Nanobody variants against 2-phospho-L-lactate guanylyltransferase

The target was 2-phospho-L-lactate guanylyltransferase from Acidimicrobiales, possibly a single domain of the protein. The binding site lay mainly along a β-strand and the helix preceding it. All structures and outcomes here were computed by structure prediction, with nothing measured in the lab.

Target sequence: MEAAVLVPIKAFRNAKGRLAPTVSPAARADLARMMAARVLAAARPSTPFVVCDDDDVAAWAGEQGAEVLWTPGLGLNGAVDHAATVVAGKGFDHVVIAHGDLPLATTFEHLITDGVVTLVPDHRLDGTNVQTRPAAVDLPAAYGAGSFRHHLVAALERGLTVRVVTDPLLARDVDTIADLDELGITFGEGGACSGAVS

Starting nanobody sequence: QVQLVESGGGLVQPGGSLRLSCAASGFTFSNLVMNWYRQVPGQGLEWVTSIDTDGSTDYADSVKGRFTVSRDNPKSTVSLQMNSLKPEDTGVYYCMAEGGDGYIEMHWGQGTQVTVSS

Modelled complex:
């Protein structure tokens, strides 16, 4: 089975706004790059795609060995929907949609099951940190507050086979100062990021 | 491949009864916590009842005393006996199996429609 992993990434300079003013813009960008790189590495052996509309993110994605799916002006949900359609047209059997801010991600392989929509909620059971599904499945993206419940209901209403996995590593996203504290993430001079995983 | 298939839904008048069944395949059924959820169109999912691996049951307040969940491990089935049905019990009823090795996984069935109307 051939799977594509879609990682939507916004401009690093605009990343993690809830960490301001405590964490500098440079440090927020370094954190975002570090987490996104870990998510892309977790995609192996599946094929990683960065979904973006920012030139610096696209150049960075090339450095990571990821193909770029260019999606200007669509917003998160439009970008995800477009990217899923593109990779279905490329002949992938399955698609994984993963947020780029999952610092404990190591693999998505256990989430890929033929014919099954899998949802991995965040630790608050509010957002959708990872979604997997057959590439041919049409499930409109509804990311945002309450997206886990919206995706679950939408999949059930469409008669799709649904599995929910509460994965402690994939449920951890970084959005707030409290998340940084819980993961032990600290910043050196110049914004260099350390801590989390390992 | 794992599968849950619900059956037994239908149209019933207020005060009537229905019995739902959920057949599981591809699981070690005796290790699963089995659940029933329901959804009114355009609203979120509502938990209805659970039956644990040891046969312990729990119910939402809105259905206590009217609904009874049971399991038949040799047949890999869970059943929901619904008595004294009310219009507000109308919805799509989903079977959900909870379990897994190393992770908590929740597997959902396709749903069966229950309509309570005069």
């Amino acid at each position: 089975m051939e799977a594509a992993v879609l990682v939507p990434i916004k401009a690093f300079r605009n990343a993690k706004g809830r960490l301001a003013p405590t964490v500098s813009p440079a440090a927020r960008a370094d954190l975002a790059r570090m987490m996104a790189a870990r998510v892309l590495a977790a995609a192996r052996p599946s094929t990683p795609f960065v979904v973006c509309d920012d030139d610096d993110v696209a150049a960075w994605a090339g450095e990571q060995g990821a193909e770029v799916l260019w999606t200007p002006g669509l917003g998160l949900n439009g970008a995800v929907d477009h990217a899923a359609t593109v990779v279905a047209g490329k002949g992938f059997d399955h698609v994984v949609i993963a947020h780029g801010d999952l610092p404990l991600a190591t693999t998505f392989e256990h989430l890929i099951t033929d014919g099954v929509v899998t949802l991995v909620p965040d630790h608050r059971l509010d957002g959708t940190n990872v979604q997997t599904r057959p590439a041919a499945v049409d499930l409109p993206a509804a990311y945002g507050a309450g997206s886990f419940r919206h995706h679950l209901v939408a999949a059930l209403e469409r008669g799709l086979t649904v599995r929910v996995v509460t994965d402690p590593l994939l449920a951890r996203d970084v959005d707030t100062i409290a998340d940084l504290d819980e993961l032990g993430i600290t910043f050196g001079e110049g914004g260099a990021c350390s801590g989390a995983v390992s | 491949q794992v599968q849950l298939v619900e059956s037994g839904g239908g149209l019933v008048q207020p005060g009537g009864s229905l019995r739902l069944s959920c057949a599981a395949s591809g699981f070690t059924f005796s290790n699963l916590v089995m659940n029933w959820y329901r959804q009114v169109p355009g609203q979120g999912l509502e938990w209805v009842t659970s039956i644990d691996t040891d046969g312990s049951t729990d119910y939402a307040d809105s259905v206590k005393g009217r609904f009874t969940v049971s399991r038949d491990n040799p047949k890999s089935t869970v059943s929901l006996q619904m008595n004294s049905l009310k219009p507000e019990d109308t919805g799509v009823y989903y079977c959900m199996a909870e379990g897994g090795d190393g992770y908590i996984e929740m597997h959902w069935g396709q749903g069966t429609q229950v309509t309570v109307s005069s």

Numbering runs sequentially along each chain, not by an antibody scheme. In the starting model, nanobody residues I104 and M106 in CDR3, along with framework W108, paired through backbone hydrogen bonds with target T166, V164 and V162, respectively. Nanobody E105 formed a salt bridge with target R163, while framework L45, Y94 and W108 gathered around L156 of the target helix. All replacements below were in the nanobody's CDR3, and each variant was built on and compared with the reference, the best design up to that point.

I104L was predicted to be strongly deleterious. I104 had hydrogen-bonded to target T166 through its backbone, whereas the leucine variant could not be placed reliably on the target. Isoleucine branches at the β-carbon and favors an extended strand more than leucine does, which may have mattered here.

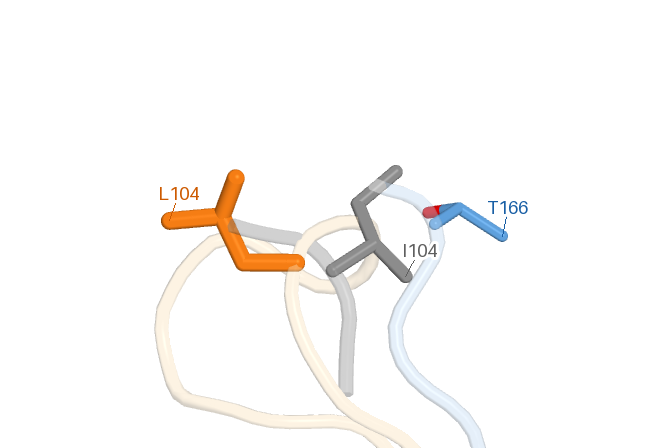
I104L, overlaid on the earlier pose near target T166, with old side chains gray, new ones orange and target residues blue. The close-ups each come from a single predicted structure, whose polar contacts are dashed; the text counts only contacts that most of the models share.

Y103F/I104H/E105Y/M106S ranked far worse and gave no dependable binding pose. Y103 had rested against target H110, V165, D167 and P168, and M106 against V164. Serine offers little nonpolar surface, and tyrosine cannot replace the salt bridge from E105 to target R163, but no single replacement could be blamed.

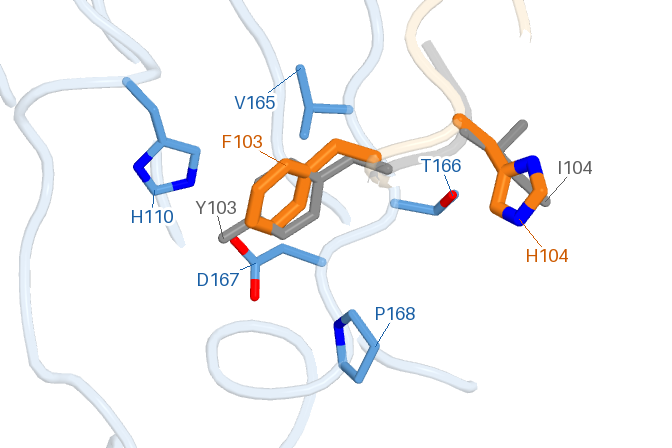
Y103F and I104H with target H110 and V165 to P168.

With G99Y/D101E, predicted affinity increased, and this variant became the reference. Neither position made a lasting contact with the target before or after, so the contacts did not explain the gain. An effect on loop shape was possible, since replacing glycine restricts the backbone.

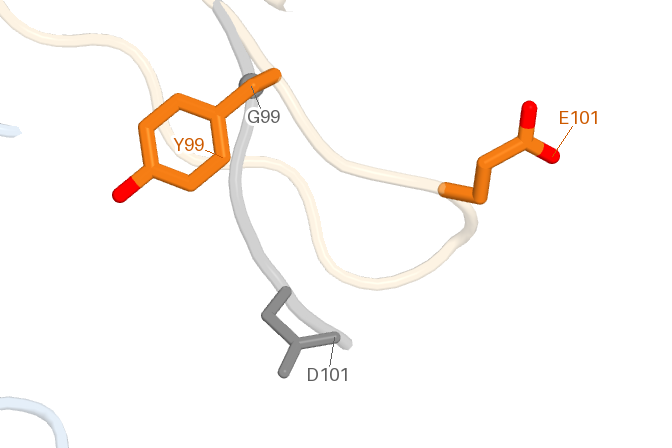
G99Y and D101E, with no target residue near enough to draw.

Y103Q/M106H was predicted to bind more weakly. Q103 still touched target V165 and gained a hydrogen bond to D167, but lost the tyrosine's contact with H110. H106 kept the backbone bond to target V164 without methionine's packing against it. The added polar contact apparently did not make up for the lost packing.

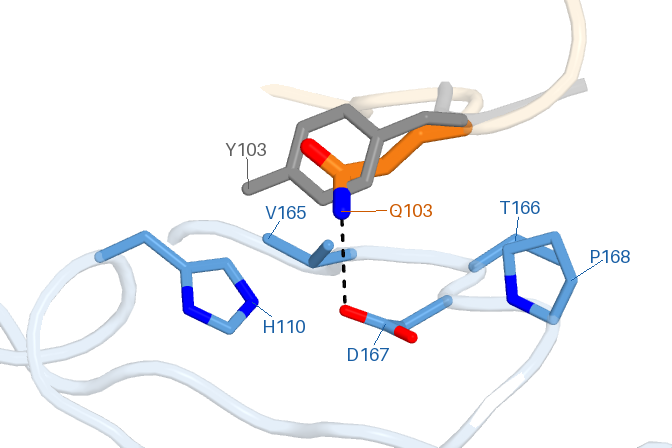
Y103Q with target H110 and V165 to P168.

G102F/I104L ranked worse. G102 had grazed target T166 and P168, and the much larger phenylalanine found no steady partner. L104 kept the backbone bonds to T166 this time, so leucine did not always disrupt the pose. Nanobody Y94 gained a hydrogen bond to the backbone of target L156, and Y103 reached P168, but the salt bridge from E105 to target R163 disappeared, a possible reason for the decline.

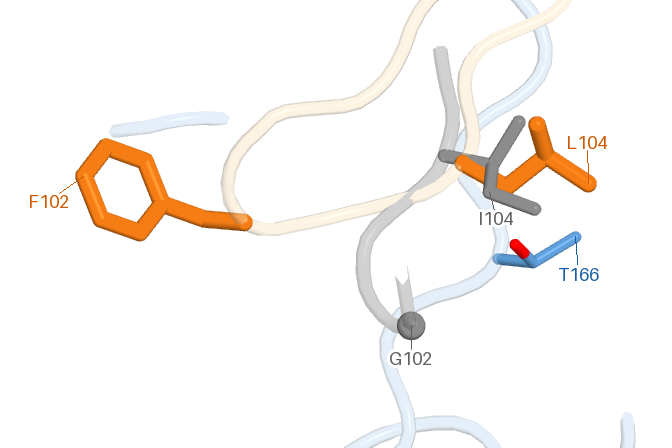
G102F and I104L near target T166.

Y103L/I104V/M106F/H107W was predicted to be beneficial and became the reference. L103 lay against target V165 and D167, giving up H110. V104, β-branched like isoleucine, preserved the bonds to T166, and F106 both paired with and packed against V164. Where H107 had touched only target R163, the broader tryptophan also reached V116 and T161, and nanobody E105 added packing against R163. The wider coverage may have helped, although the four replacements could not be credited separately.

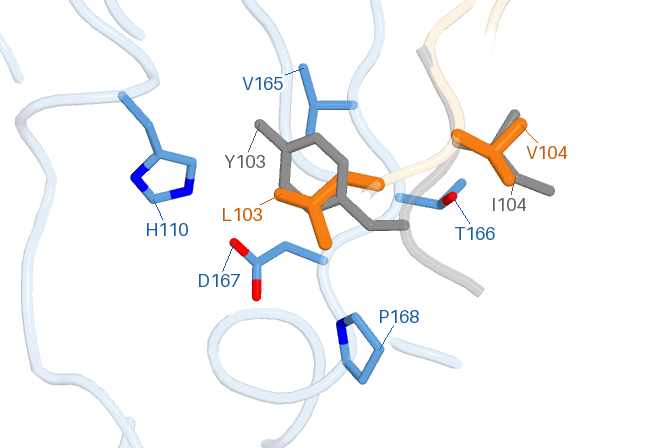
Y103L and I104V with target H110 and V165 to P168.

F106M, which restored the original methionine, ranked better and was carried forward as the reference. Both residues made the same backbone bond and packing contact with target V164, and nanobody E105 lost its contact with V165, so the contacts offered no clear explanation. A flexible chain may have fitted beside V164 more easily than a rigid ring. The preceding variant had thus improved despite its phenylalanine.

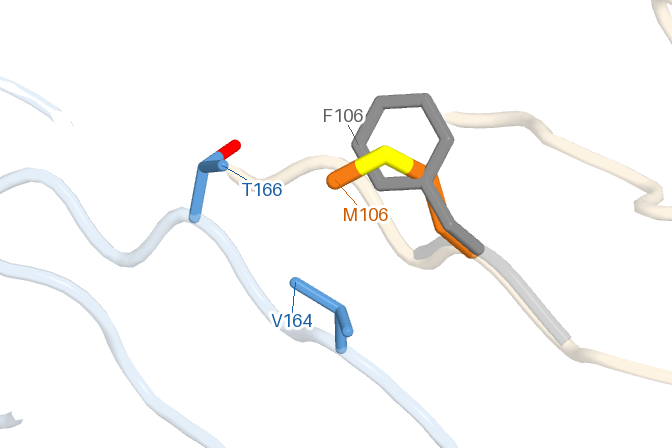
F106M near target V164 and T166.

Predicted affinity decreased sharply with L103S/V104Q/M106F/W107Y. The small, polar S103 only brushed target T166, abandoning V165 and D167. Y107 retained target R163 but not V116, and nanobody E105 lost its salt bridge. Q104 and F106 still paired with the target strand, and framework Q110 gained contacts with target G159. Backbone pairing seemed insufficient without the side-chain contacts around it.

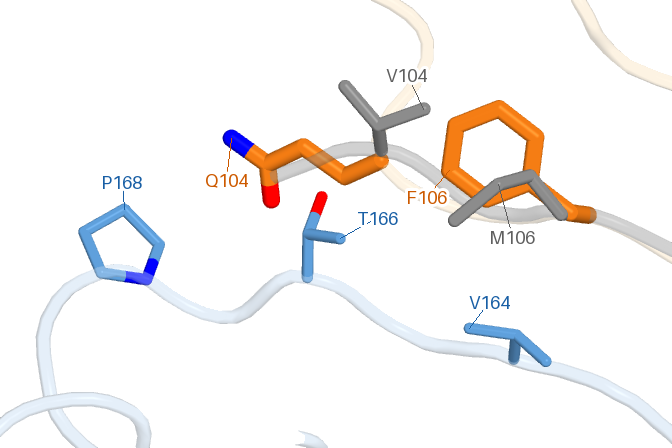
V104Q and M106F with target V164, T166 and P168.

G102M/L103F/M106T/W107R was predicted to bind far more weakly, and the model settled on no reliable pose. The variant altered the residues that had covered target V165, D167, V164 and V116, and put a positive charge at a position facing target R163. Repulsion was one possible cause among several.

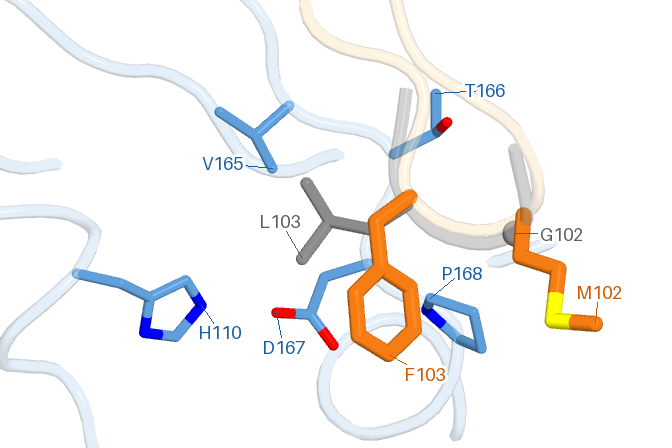
G102M and L103F, overlaid on the earlier pose, with target H110 and V165 to P168.

L103I/E105K/M106F/W107V ranked far worse, with its placement on the target uncertain. Lysine reversed the charge that had paired with target R163, and valine was probably too short to span R163 and V116 as tryptophan had. Phenylalanine at 106 had already compared poorly with methionine.

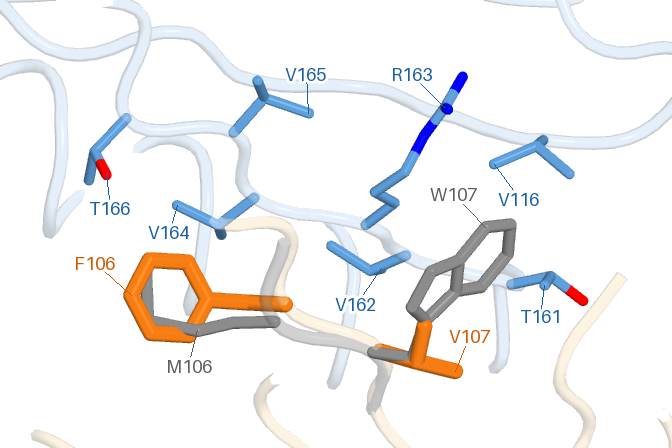
M106F and W107V, overlaid on the earlier pose, with target V116 and T161 to T166.

For G102S/V104I/E105K/W107D, predicted affinity fell steeply, and no trustworthy pose emerged. Isoleucine at 104 had been compatible with earlier references, so the lost salt bridge and tryptophan packing were likelier causes. Offering target R163 an acid at 107 in place of the one at 105 did not rescue this combination.

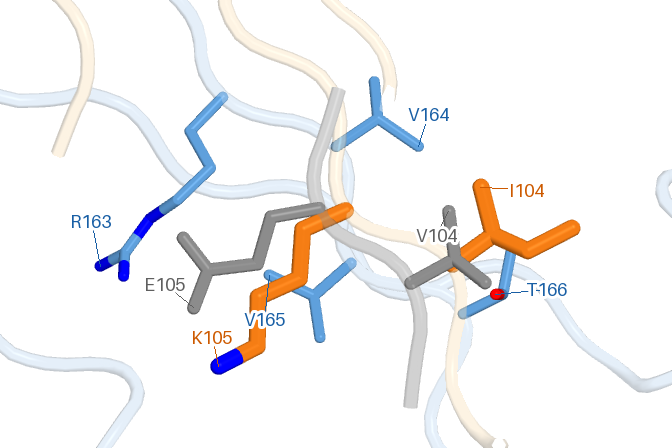
V104I and E105K, overlaid on the earlier pose, with target R163 to T166.

M106R was predicted to be neutral, and the reference was retained. Arginine kept the backbone bond to target V164 and exchanged methionine's packing there for a hydrogen bond to T166. Nanobody E105 regained contact with target V165, while L45 lost its hydrogen bond to target R149. These changes may have balanced out, and the position evidently tolerated a charge on a long, flexible chain.

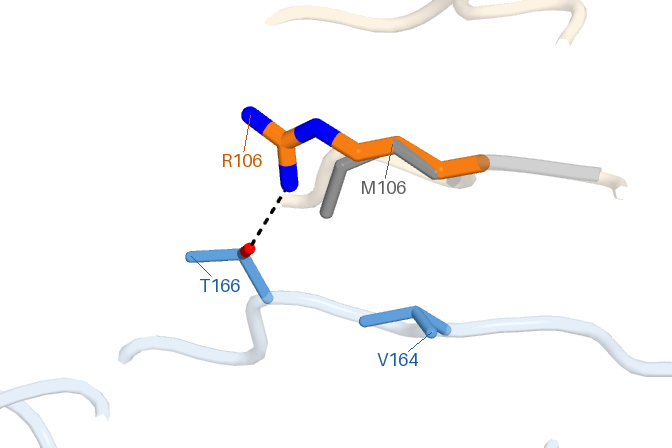
M106R near target V164 and T166.

M106Y ranked worse. Tyrosine preserved both the backbone bond and the packing with target V164, and nanobody E105 picked up V165, so no missing contact accounted for the result. Together with the phenylalanine and arginine variants, it suggested that flexibility suited this position better than an aromatic ring.

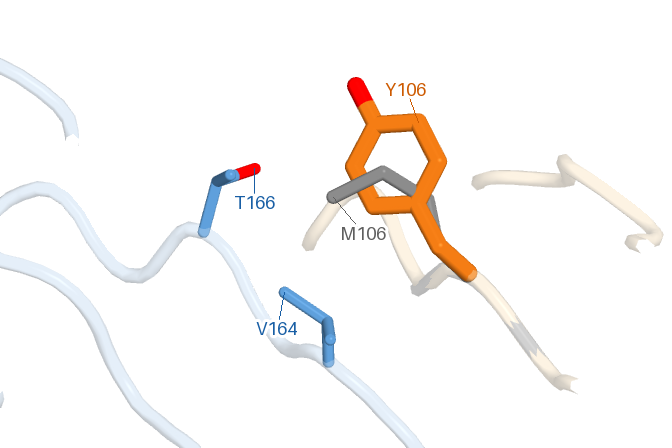
M106Y near target V164 and T166.

V104P was predicted to be highly deleterious. The model still showed backbone bonding to target T166, and nanobody W107 gained contact with T161, but neighboring L103 came away from both V165 and D167. Proline lacks an amide hydrogen and constrains the backbone, so it may have distorted this end of the paired strand.

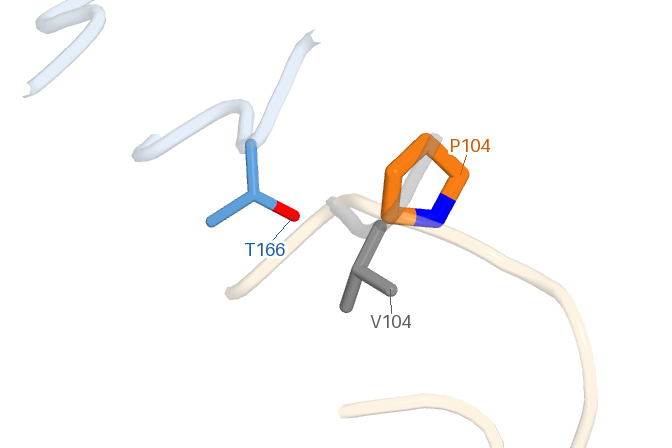
V104P near target T166.

V104H/W107V was predicted to bind much more weakly. H104 maintained the backbone bond to target T166, and nanobody E105 gained contact with V165. V107, however, only skimmed target V162 and R163 and no longer reached V116. Losing the tryptophan's surface probably contributed, though losing the β-branch at 104 may have as well.

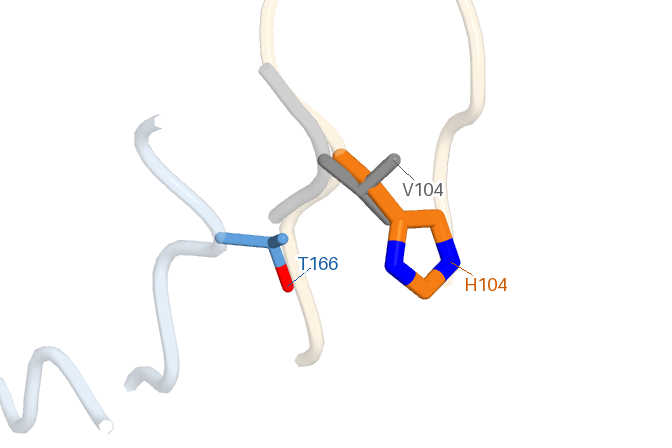
V104H near target T166.

The best design overall was the reference obtained with F106M, which differed from the start by G99Y/D101E/Y103L/I104V/H107W. It ranked far better than the starting nanobody, and its interface was predicted with confidence.

Final nanobody sequence: QVQLVESGGGLVQPGGSLRLSCAASGFTFSNLVMNWYRQVPGQGLEWVTSIDTDGSTDYADSVKGRFTVSRDNPKSTVSLQMNSLKPEDTGVYYCMAEYGEGLVEMWWGQGTQVTVSS

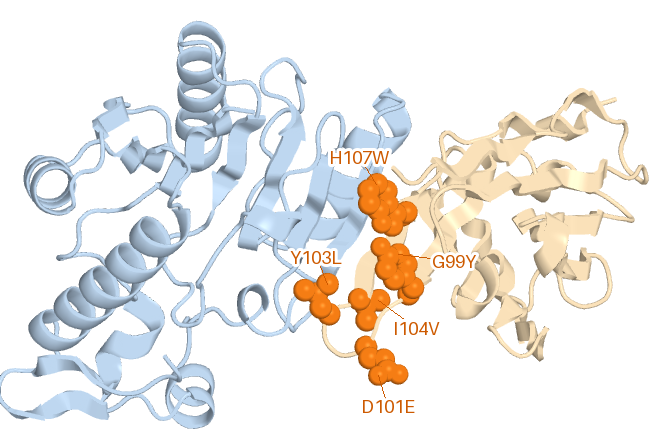
The final complex, with the target pale blue, the nanobody pale orange and side chains differing from the start as orange spheres.

Overall, the predictions favored a binder that paired its backbone at 104, 106 and 108 with target T166, V164 and V162 and covered the surrounding surface with side chains. They favored leucine at 103 against target V165 and D167, a β-branched valine or isoleucine at 104, glutamate at 105 opposite R163, a long, flexible methionine or arginine at 106, and tryptophan at 107 across V116 and R163. The choices at 103, 105 and 107 were less certain, having been varied only in combinations, as was the indirect benefit of Y99 with E101. Framework L45, Y94 and W108 supplied nonpolar packing on the target helix and were never varied. On their own, leucine or proline at 104 and aromatic rings at 106 lowered predicted affinity. Combinations that replaced G102, put a small or polar residue such as serine or glutamine at 103, removed the acid at 105 or gave up the tryptophan at 107 were also disfavored.